Interviewer: The target is acyl carrier protein from Alphaproteobacteria: MTMEPSVIRQGLETIGMGPVRLNCALEGAELFGSAGLLNSLELVQFITALCELTRIDVEDFIHGGPEGLQGIFANVTALGSFLGTRLSMAMEA

The starting antibody Fv is: VH: EVQLVESGGGLVQPGGSLRLSCAASGFLISNNAIHWVRQAPGKGLEWVASINARNGKTYYADSVKGRFTISADTSKNTAYLQMNSLRAEDTAVYYCARESIINGDVVFDYWGQGTLVTVSS VL: DIQMTQSPSSLSASVGDRVTITCRASQSISNELAWYQQKPGKAPKLLIYSASSLQSGVPSRFSGSRSGTDFTLTISSLQPEDFATYYCQQLDSLPLTFGQGTKVEIK

The two are predicted to dock like this:
Amino acid sequence: MTMEPSVIRQGLETIGMGPVRLNCALEGAELFGSAGLLNSLELVQFITALCELTRIDVEDFIHGGPEGLQGIFANVTALGSFLGTRLSMAMEA
Amino acid sequence: EVQLVESGGGLVQPGGSLRLSCAASGFLISNNAIHWVRQAPGKGLEWVASINARNGKTYYADSVKGRFTISADTSKNTAYLQMNSLRAEDTAVYYCARESIINGDVVFDYWGQGTLVTVSS
Amino acid sequence: DIQMTQSPSSLSASVGDRVTITCRASQSISNELAWYQQKPGKAPKLLIYSASSLQSGVPSRFSGSRSGTDFTLTISSLQPEDFATYYCQQLDSLPLTFGQGTKVEIK
């Protein structure tokens, strides 16, 4: 798991995810996909919250390639890696 | 076919101990959380404890904290409830239930048939 | 802890009647509510999850709805096999809590 759990937690809390579902997500449950915790509406809301928290452009989430949103939002580990990469690249540039 | 089978119930004196088993088939408990829910005779349902078998995290109702311990053995596909310092108010049918995520929500989609625990002098 | 207040505690109805059972949560639980049917000597059976979603294999005469913290289970045309006790359960927060139950008796 990446070291960005506070941003992911804040984003999930912002969209109104209750404590039980939040714990499931943070413990590694699928976020978006066939058995995922987020439906399409919640995913859009979550992306909006993450963009506000991280200043990452919404286009970076949407244009992630053939497995884009499902890959980025597979679980908190995958999302943390995506966020860490974007924040790391901005800092070193 | 998904099945949960409880066992280990019986008659025990106050202060005694019992260990309940919840044997799962048709799915791997390592992919789900398992819950214990009890029902005193003629009464409603009360959540008791849960375990996420993948990471071993456990949660307990206040009424049983310090006395009951939930655990899982993924090699036997079985969850356990160790009940110590039993009291008369612990008398109940104990069910195990599978927690699943369906359409983004947590649900108890399969239940065992229960095992009776009677705590009496 | 979230209290689930279920009403009525019991009711009698005839085959074919429309039956309505309600649960009120003591605080917001979003849509994190399930309805169960329990027949004597049997384990609870899931009917409705997410407040209004029908579980696979459950007859369409069962439906669930939400208005704020008030949740309703409806049986549109009661059948003889619907004689049972019904429970709501909130799954928003630990400890998970159930309503007290509603016993449905067929006249």
């Amino acid at each position: 798991m990446t070291m960005e759990p506070s941003v992911i937690r804040q984003g999930l809390e912002t969209i109104g995810m209750g404590p039980v579902r939040l714990n499931c997500a943070l413990e590694g449950a699928e976020l978006f996909g066939s058995a995922g915790l987020l439906n399409s509406l919640e995913l859009v809301q979550f992306i909006t919250a993450l963009c506000e928290l991280t200043r990452i452009d919404v286009e970076d989430f949407i244009h992630g390639g053939p497995e884009g949103l499902q890959g980025i939002f597979a679980n908190v580990t995958a999302l943390g890696s995506f966020l860490g990469t974007r924040l790391s690249m901005a800092m070193e540039a | 076919e998904v099945q949960l089978v409880e066992s280990g119930g019986g008659l025990v004196q106050p202060g005694g101990s019992l260990r309940l088993s919840c044997a799962a088939s048709g799915f791997l408990i390592s992919n789900n959380a398992i819950h214990w829910v009890r029902q005193a005779p003629g009464k409603g349902l009360e959540w008791v404890a849960s375990i996420n078998a993948r990471n071993g995290k456990t949660y307990y109702a206040d009424s049983v904290k310090g006395r009951f311990t939930i655990s899982a053995d993924t090699s036997k596909n079985t969850a356990y409830l160790q009940m110590n310092s039993l009291r008369a108010e612990d008398t109940a049918v104990y069910y195990c239930a599978r927690e699943s995520i369906i359409n983004g929500d947590v649900v108890f989609d399969y239940w065992g048939q229960g095992t009776l625990v009677t705590v009496s002098s | 802890d979230i209290q689930m207040t279920q009403s009525p505690s019991s009711l009698s109805a005839s085959v074919g009647d429309r039956v309505t059972i309600t649960c009120r949560a003591s605080q917001s639980i979003s849509n994190e509510l399930a309805w169960y049917q329990q027949k004597p000597g049997k384990a609870p059976k899931l009917l409705i999850y997410s407040a209004s979603s029908l579980q696979s294999g459950v007859p369409s005469r069962f439906s669930g709805s939400r208005s704020g913290t008030d949740f309703t289970l409806t049986i549109s045309s009661l059948q003889p096999e619907d004689f049972a006790t019904y429970y709501c359960q909130q799954l928003d927060s630990l400890p998970l809590t159930f309503g007290q139950g509603t016993k449905v008796e067929i006249k």

Designer: All structures and binding effects here are model predictions, so experiments might show something different.

Interviewer: Numbering sequentially along each chain, the first round is VL S93K in CDR-L3. The starting design has no reliable pose, so Ser93 has no contacts to describe. Is the edit predicted to enhance affinity, reduce it or be neutral?

Designer: It is predicted to reduce affinity. The lysine variant cannot be placed reliably either, so contacts offer no explanation. The starting design remains the parent sequence, the one each edit is made on.

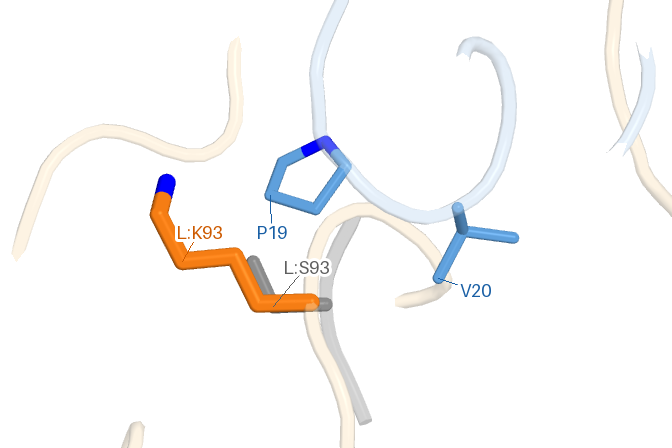
VL S93K, with the old side chain in gray, the new one in orange, and target Pro19 and Val20 in blue. Here and below, any dashes link polar atoms that lie close in one sampled model; the text goes by what most predictions agree on, which may be fewer bonds.

Interviewer: Next is VH E99F in CDR-H3, where the contacts of Glu99 are likewise uncertain. Is predicted binding impaired?

Designer: Not at all; it's enhanced in the prediction, and this becomes the parent sequence. The complex now has a credible pose, with Phe99 against target Val20 and Cys24. An aromatic ring probably suits this nonpolar helical patch better than a carboxylate, which is costly to take out of water.

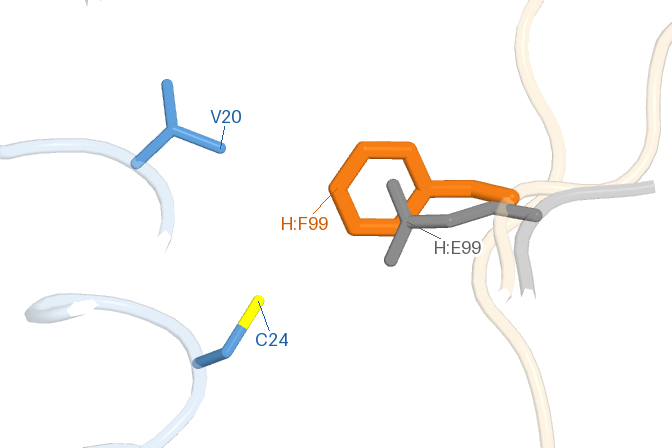
VH E99F beside target Val20 and Cys24.

Interviewer: VL Glu32, in CDR-L1, rests against target Arg21. Does the E32Q variant retain less affinity than the parent sequence?

Designer: No, it is predicted to hold more, and the edit is carried forward. Gln32 still rests on that arginine, while VH Tyr59 loses a hydrogen bond to target Asn23. These contacts don't explain the gain, though a neutral amide may be easier to bury partly than a charge.

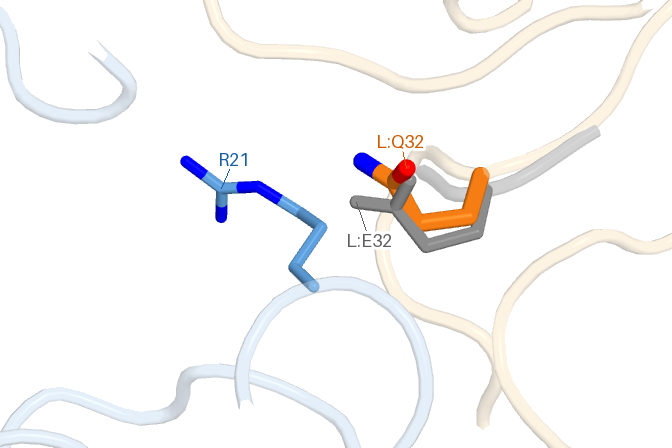
VL E32Q beside target Arg21.

Interviewer: VH Asp105, in CDR-H3, forms a salt bridge with target Arg21. With D105G, would the binder hold on more firmly?

Designer: Yes, far more firmly by prediction, making this the new parent sequence. The salt bridge goes, and Gly105 only grazes target Leu37. However, VH Gly104 gains a backbone-to-backbone hydrogen bond with target Gly36, and VH Ile101 packs against that same residue. Target Glu27 now hydrogen-bonds to VH Asn55 in place of VH Tyr59. Glycine's small size and flexibility probably let CDR-H3 settle against the target loop, outweighing the lost charge pair.

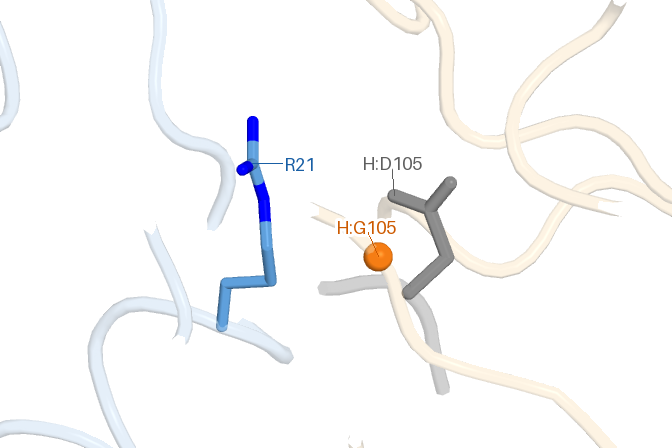
VH D105G beside target Arg21.

Interviewer: VL Asp92, in CDR-L3, shares a backbone-to-backbone hydrogen bond with target Val20. What happens to affinity with D92S?

Designer: Predicted affinity falls, so Asp92 stays. Serine keeps the backbone bond, which leaves the drop unexplained by contacts. The aspartate may help through loop shape or longer-range electrostatics.

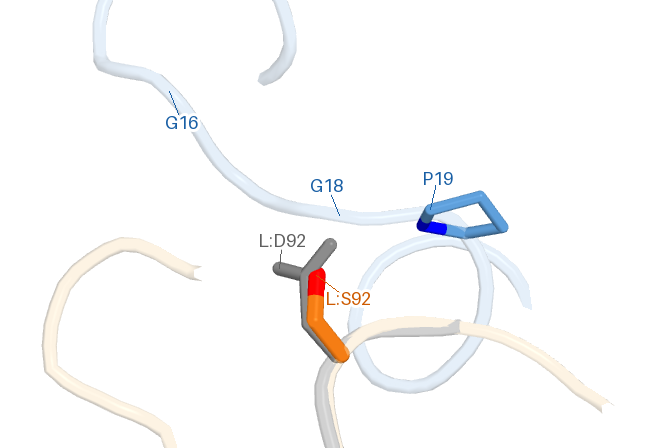
VL D92S with target Gly16, Gly18 and Pro19.

Interviewer: VH Ile102, in CDR-H3, just brushes target Gly36. Which binds more tightly, the I102T variant or the parent sequence?

Designer: Neither; they look equivalent in the prediction, and the parent sequence stands. Thr102 lightly touches target Ser34, Ala35, Gly36 and Leu37. Such glancing contacts probably contribute little with either side chain.

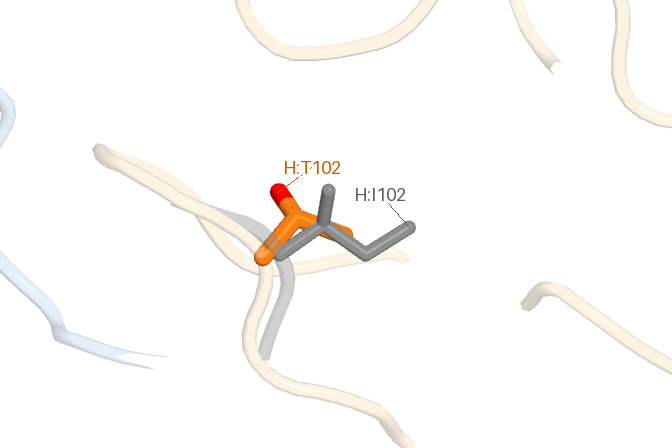
VH I102T, with no target residue near enough to draw.

Interviewer: VH Asn31, in CDR-H1, makes no lasting contact with the target. How would you categorise N31S?

Designer: As affinity-neutral in the prediction, and it isn't kept. Ser31 finds no steady partner either, so this position probably lies outside the working interface.

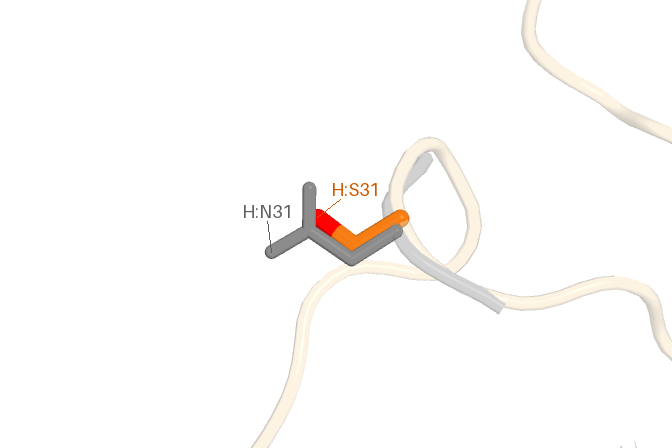
VH N31S, with no target residue within drawing range.

Interviewer: Back in CDR-H3, VH Ile101 lies against target Cys24, Gly36 and Leu37. Does I101V impair binding?

Designer: No, predicted binding is preserved, though without a gain the parent sequence keeps isoleucine. Valine reaches the same target residues. Both side chains are branched and nonpolar, and isoleucine's extra carbon seems dispensable.

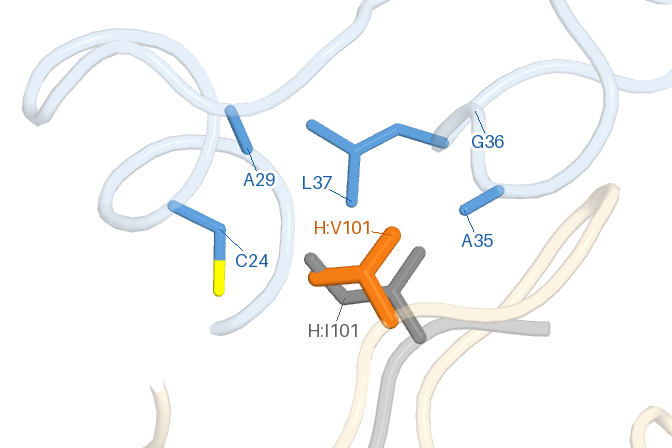
VH I101V among target Cys24, Ala29, Ala35, Gly36 and Leu37.

Interviewer: VH Asn55, in CDR-H2, hydrogen-bonds to target Glu27. Does the N55K variant retain less affinity?

Designer: No, its computed affinity is about the same, and Asn55 stays. Lys55 leans on target Glu27 without the hydrogen bond, while VH Tyr59 regains its bond to target Asn23. These changes may offset each other. Placing opposite charges side by side does not guarantee a salt bridge.

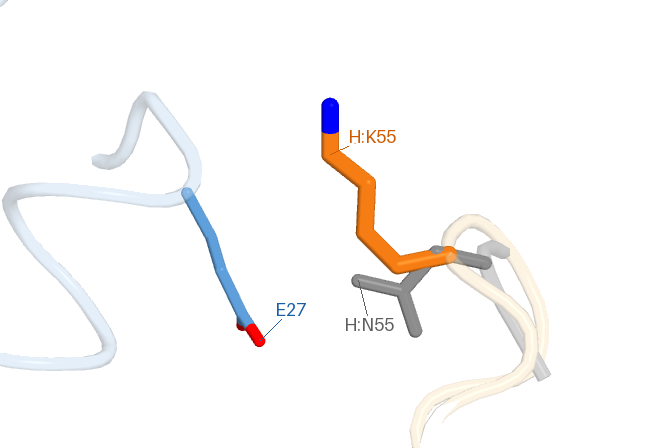
VH N55K beside target Glu27.

Interviewer: VL Leu91, in CDR-L3, is in marginal contact with target Val20. What happens to affinity when L91W is introduced?

Designer: Modelled affinity falls, and the edit is dropped. Despite its size, Trp91 still only skims that valine. The ring may crowd neighbouring binder residues while adding no useful packing, but the contacts don't establish a cause.

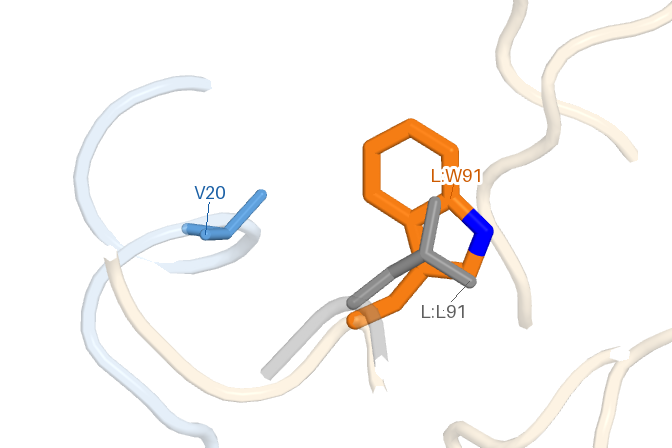
VL L91W beside target Val20.

Interviewer: In CDR-H3, the backbone of VH Gly104 hydrogen-bonds to target Arg21 and to the backbone of target Gly36. Which binds more tightly, G104R or the parent sequence?

Designer: The parent sequence, by a large predicted margin, so glycine stays. Arg104 lies against target Asn39, but those hydrogen bonds vanish, and VH Ile101 loses its packing with target Gly36. A long side chain probably prevents the loop's close approach, and its positive charge may also be unwelcome near target Arg21.

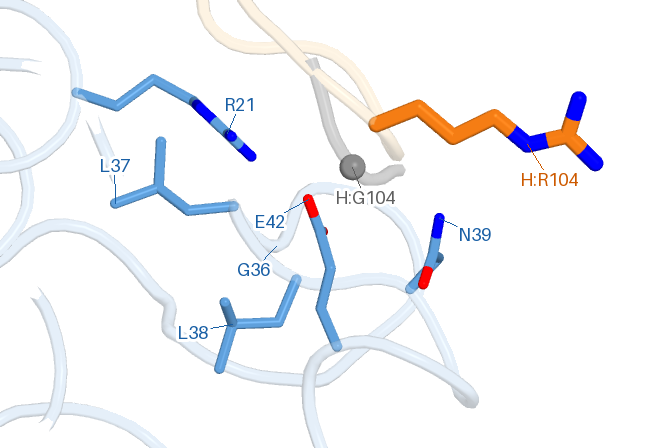
VH G104R with target Arg21, Gly36, Leu37, Leu38, Asn39 and Glu42.

Interviewer: This round returns to VL Gln32, which sits against target Arg21. Would Q32L give a firmer hold?

Designer: No, the predicted hold is less firm, and glutamine is retained. Leu32 still meets the arginine, but VH Asn55 loses its hydrogen bond to target Glu27. Since glutamine fares better than both glutamate and leucine, the site seems to prefer a polar but uncharged side chain.

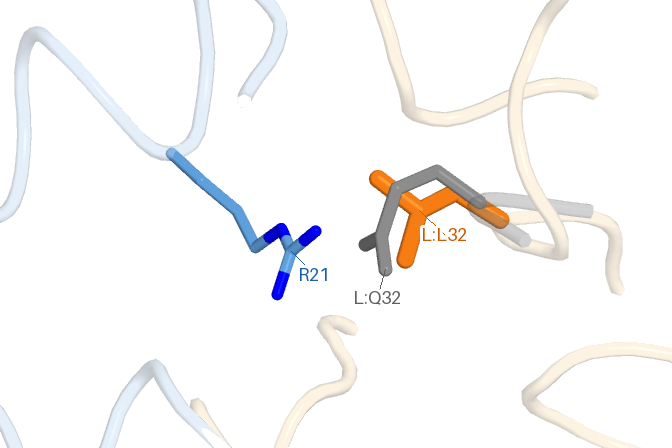
VL Q32L beside target Arg21.

Interviewer: VH Phe99 packs against target Val20 and Cys24. Is F99W affinity-enhancing, affinity-reducing or neutral?

Designer: Affinity-reducing, according to the prediction, so Phe99 remains. Trp99 keeps the packing with target Val20 but loses it with Cys24, and a restored hydrogen bond from VH Tyr59 to target Asn23 apparently doesn't compensate. The patch probably fits a phenyl ring better than the larger indole.

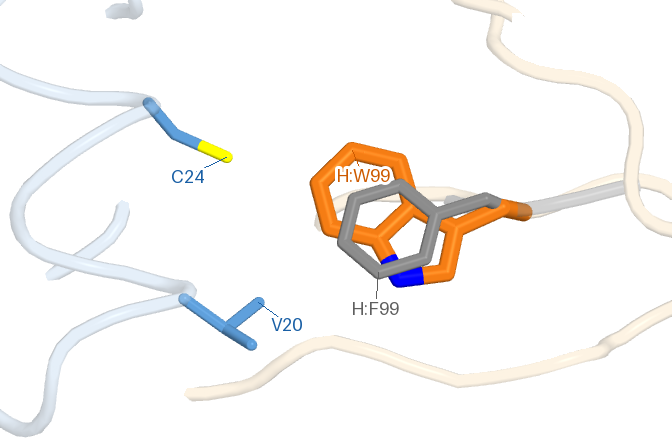
VH F99W beside target Val20 and Cys24.

Interviewer: VH Val106, in CDR-H3, lightly touches target Val20, Arg21 and Leu37. Is binding impaired by V106P?

Designer: Yes, predicted binding is impaired, and the edit is set aside. Pro106 packs against target Arg21, and VL Gln32 gains a hydrogen bond to that arginine. But VH Asn55 loses its bond to target Glu27, and VH Ile101 its packing with target Gly36. Proline's constrained backbone may reshape the loop, trading local gains for losses farther away.

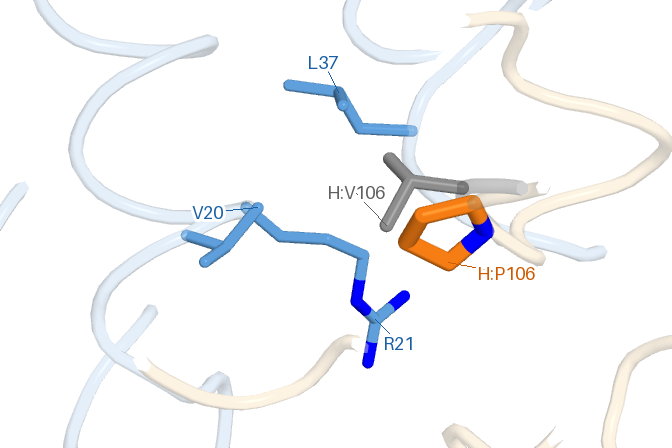
VH V106P with target Val20, Arg21 and Leu37.

Interviewer: VL Ser30, in CDR-L1, grazes target Gly16, Arg21 and Glu42. Does the S30N variant retain less affinity than the parent sequence?

Designer: No, it is expected to retain about the same, and serine stays. Asn30 makes a hydrogen bond to the backbone of target Gly16. At the rim of an interface, such a bond may do little more than replace one with water.

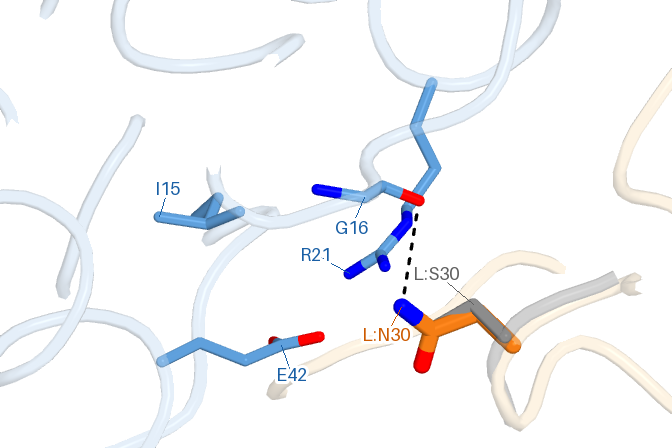
VL S30N with target Ile15, Gly16, Arg21 and Glu42.

Interviewer: And what happens to affinity when VL S30G removes that same lightly touching side chain?

Designer: Predicted affinity holds steady, and the parent sequence is unchanged. Gly30 has no persistent contact with the target. With serine, asparagine and glycine all comparable, this position appears to contribute little.

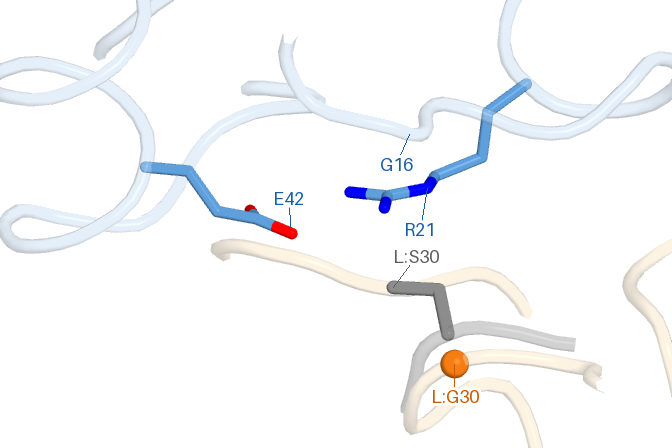
VL S30G with target Gly16, Arg21 and Glu42.

Interviewer: VH V106W replaces the valine that skims target Val20, Arg21 and Leu37. Which binds more tightly, the variant or the parent sequence?

Designer: The parent sequence is predicted to bind far more tightly, so Val106 stays. The variant has no dependable pose, and its contacts can't be assigned. Tryptophan may be too bulky for the space, since light contact need not mean there is room to fill.

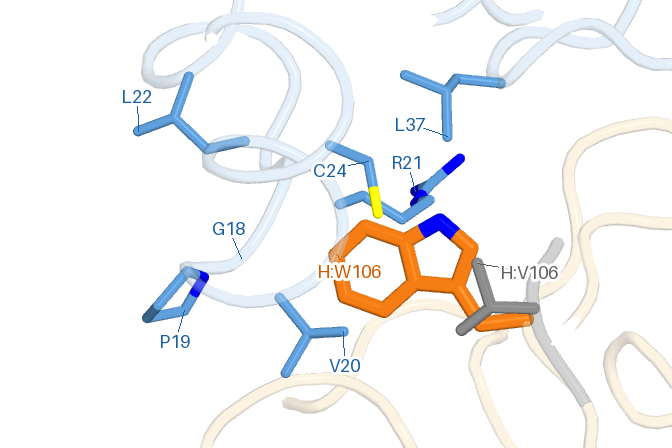
VH V106W laid onto the parent sequence's pose, with target Gly18, Pro19, Val20, Arg21, Leu22, Cys24 and Leu37.

Interviewer: VH G104N changes the glycine whose backbone bonds to target Arg21 and Gly36. Would the binder hold on more firmly?

Designer: No, less firmly in the prediction, so the edit isn't adopted. Asn104 keeps those backbone bonds, packs against target Leu38 and Asn39, and hydrogen-bonds to target Glu42. Yet VH Ile101 loses its packing with target Gly36, as it does with G104R. A side chain here probably strains or shifts the loop, asparagine less severely than arginine.

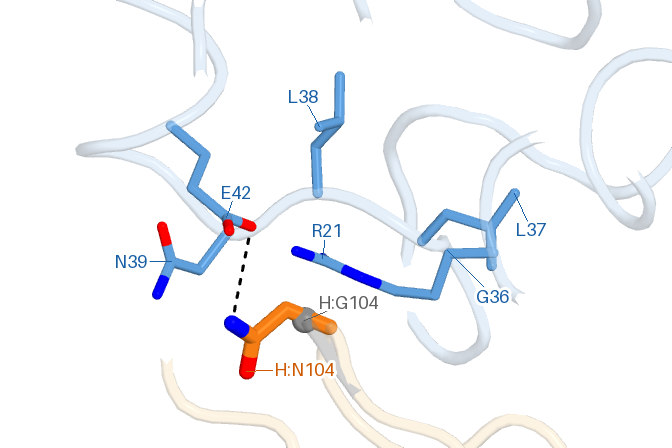
VH G104N with target Arg21, Gly36, Leu37, Leu38, Asn39 and Glu42.

Interviewer: Which design comes out best overall?

Designer: The one carrying VH E99F, VH D105G and VL E32Q. It is predicted to bind far better than the start, with a confidently modelled interface. Its sequence is: VH: EVQLVESGGGLVQPGGSLRLSCAASGFLISNNAIHWVRQAPGKGLEWVASINARNGKTYYADSVKGRFTISADTSKNTAYLQMNSLRAEDTAVYYCARFSIINGGVVFDYWGQGTLVTVSS VL: DIQMTQSPSSLSASVGDRVTITCRASQSISNQLAWYQQKPGKAPKLLIYSASSLQSGVPSRFSGSRSGTDFTLTISSLQPEDFATYYCQQLDSLPLTFGQGTKVEIK

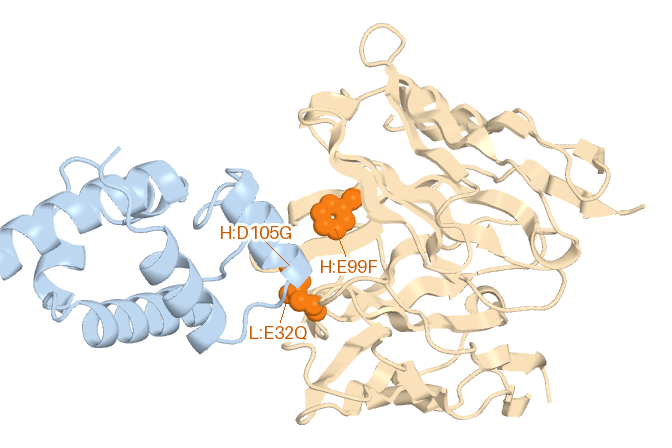
The whole final complex, with the target in pale blue, the binder in pale orange, and side chains that differ from the start as orange spheres.

Interviewer: So what does this target want from a binder?

Designer: The predictions favor well-fitted nonpolar side chains over target Val20, Cys24 and Leu37. That means phenylalanine at VH 99 and isoleucine or valine at VH 101. They also favor glycines at VH 104 and 105, probably so that the CDR-H3 backbone can reach target Arg21 and Gly36. In VL, they favor neutral, polar Gln32 against target Arg21, and Asp92, whose backbone bonds to target Val20.

Around this core, VH Asn52 and Asn55 hydrogen-bond to target Glu27, VH Asn103 rests on target Asn39, and VL Ser93 and Leu94 meet target Pro19 and Val20 respectively. No edit tests VH Asn52, VH Asn103 or VL Leu94. VH 31, 55 and 102 and VL 30 tolerate the replacements tried.

The predictions argue against tryptophan at VH 99, VH 106 or VL 91, proline at VH 106, and arginine or asparagine at VH 104. Overall, they favor keeping CDR-H3 closely seated over adding bulk or polar contacts that disturb its fit.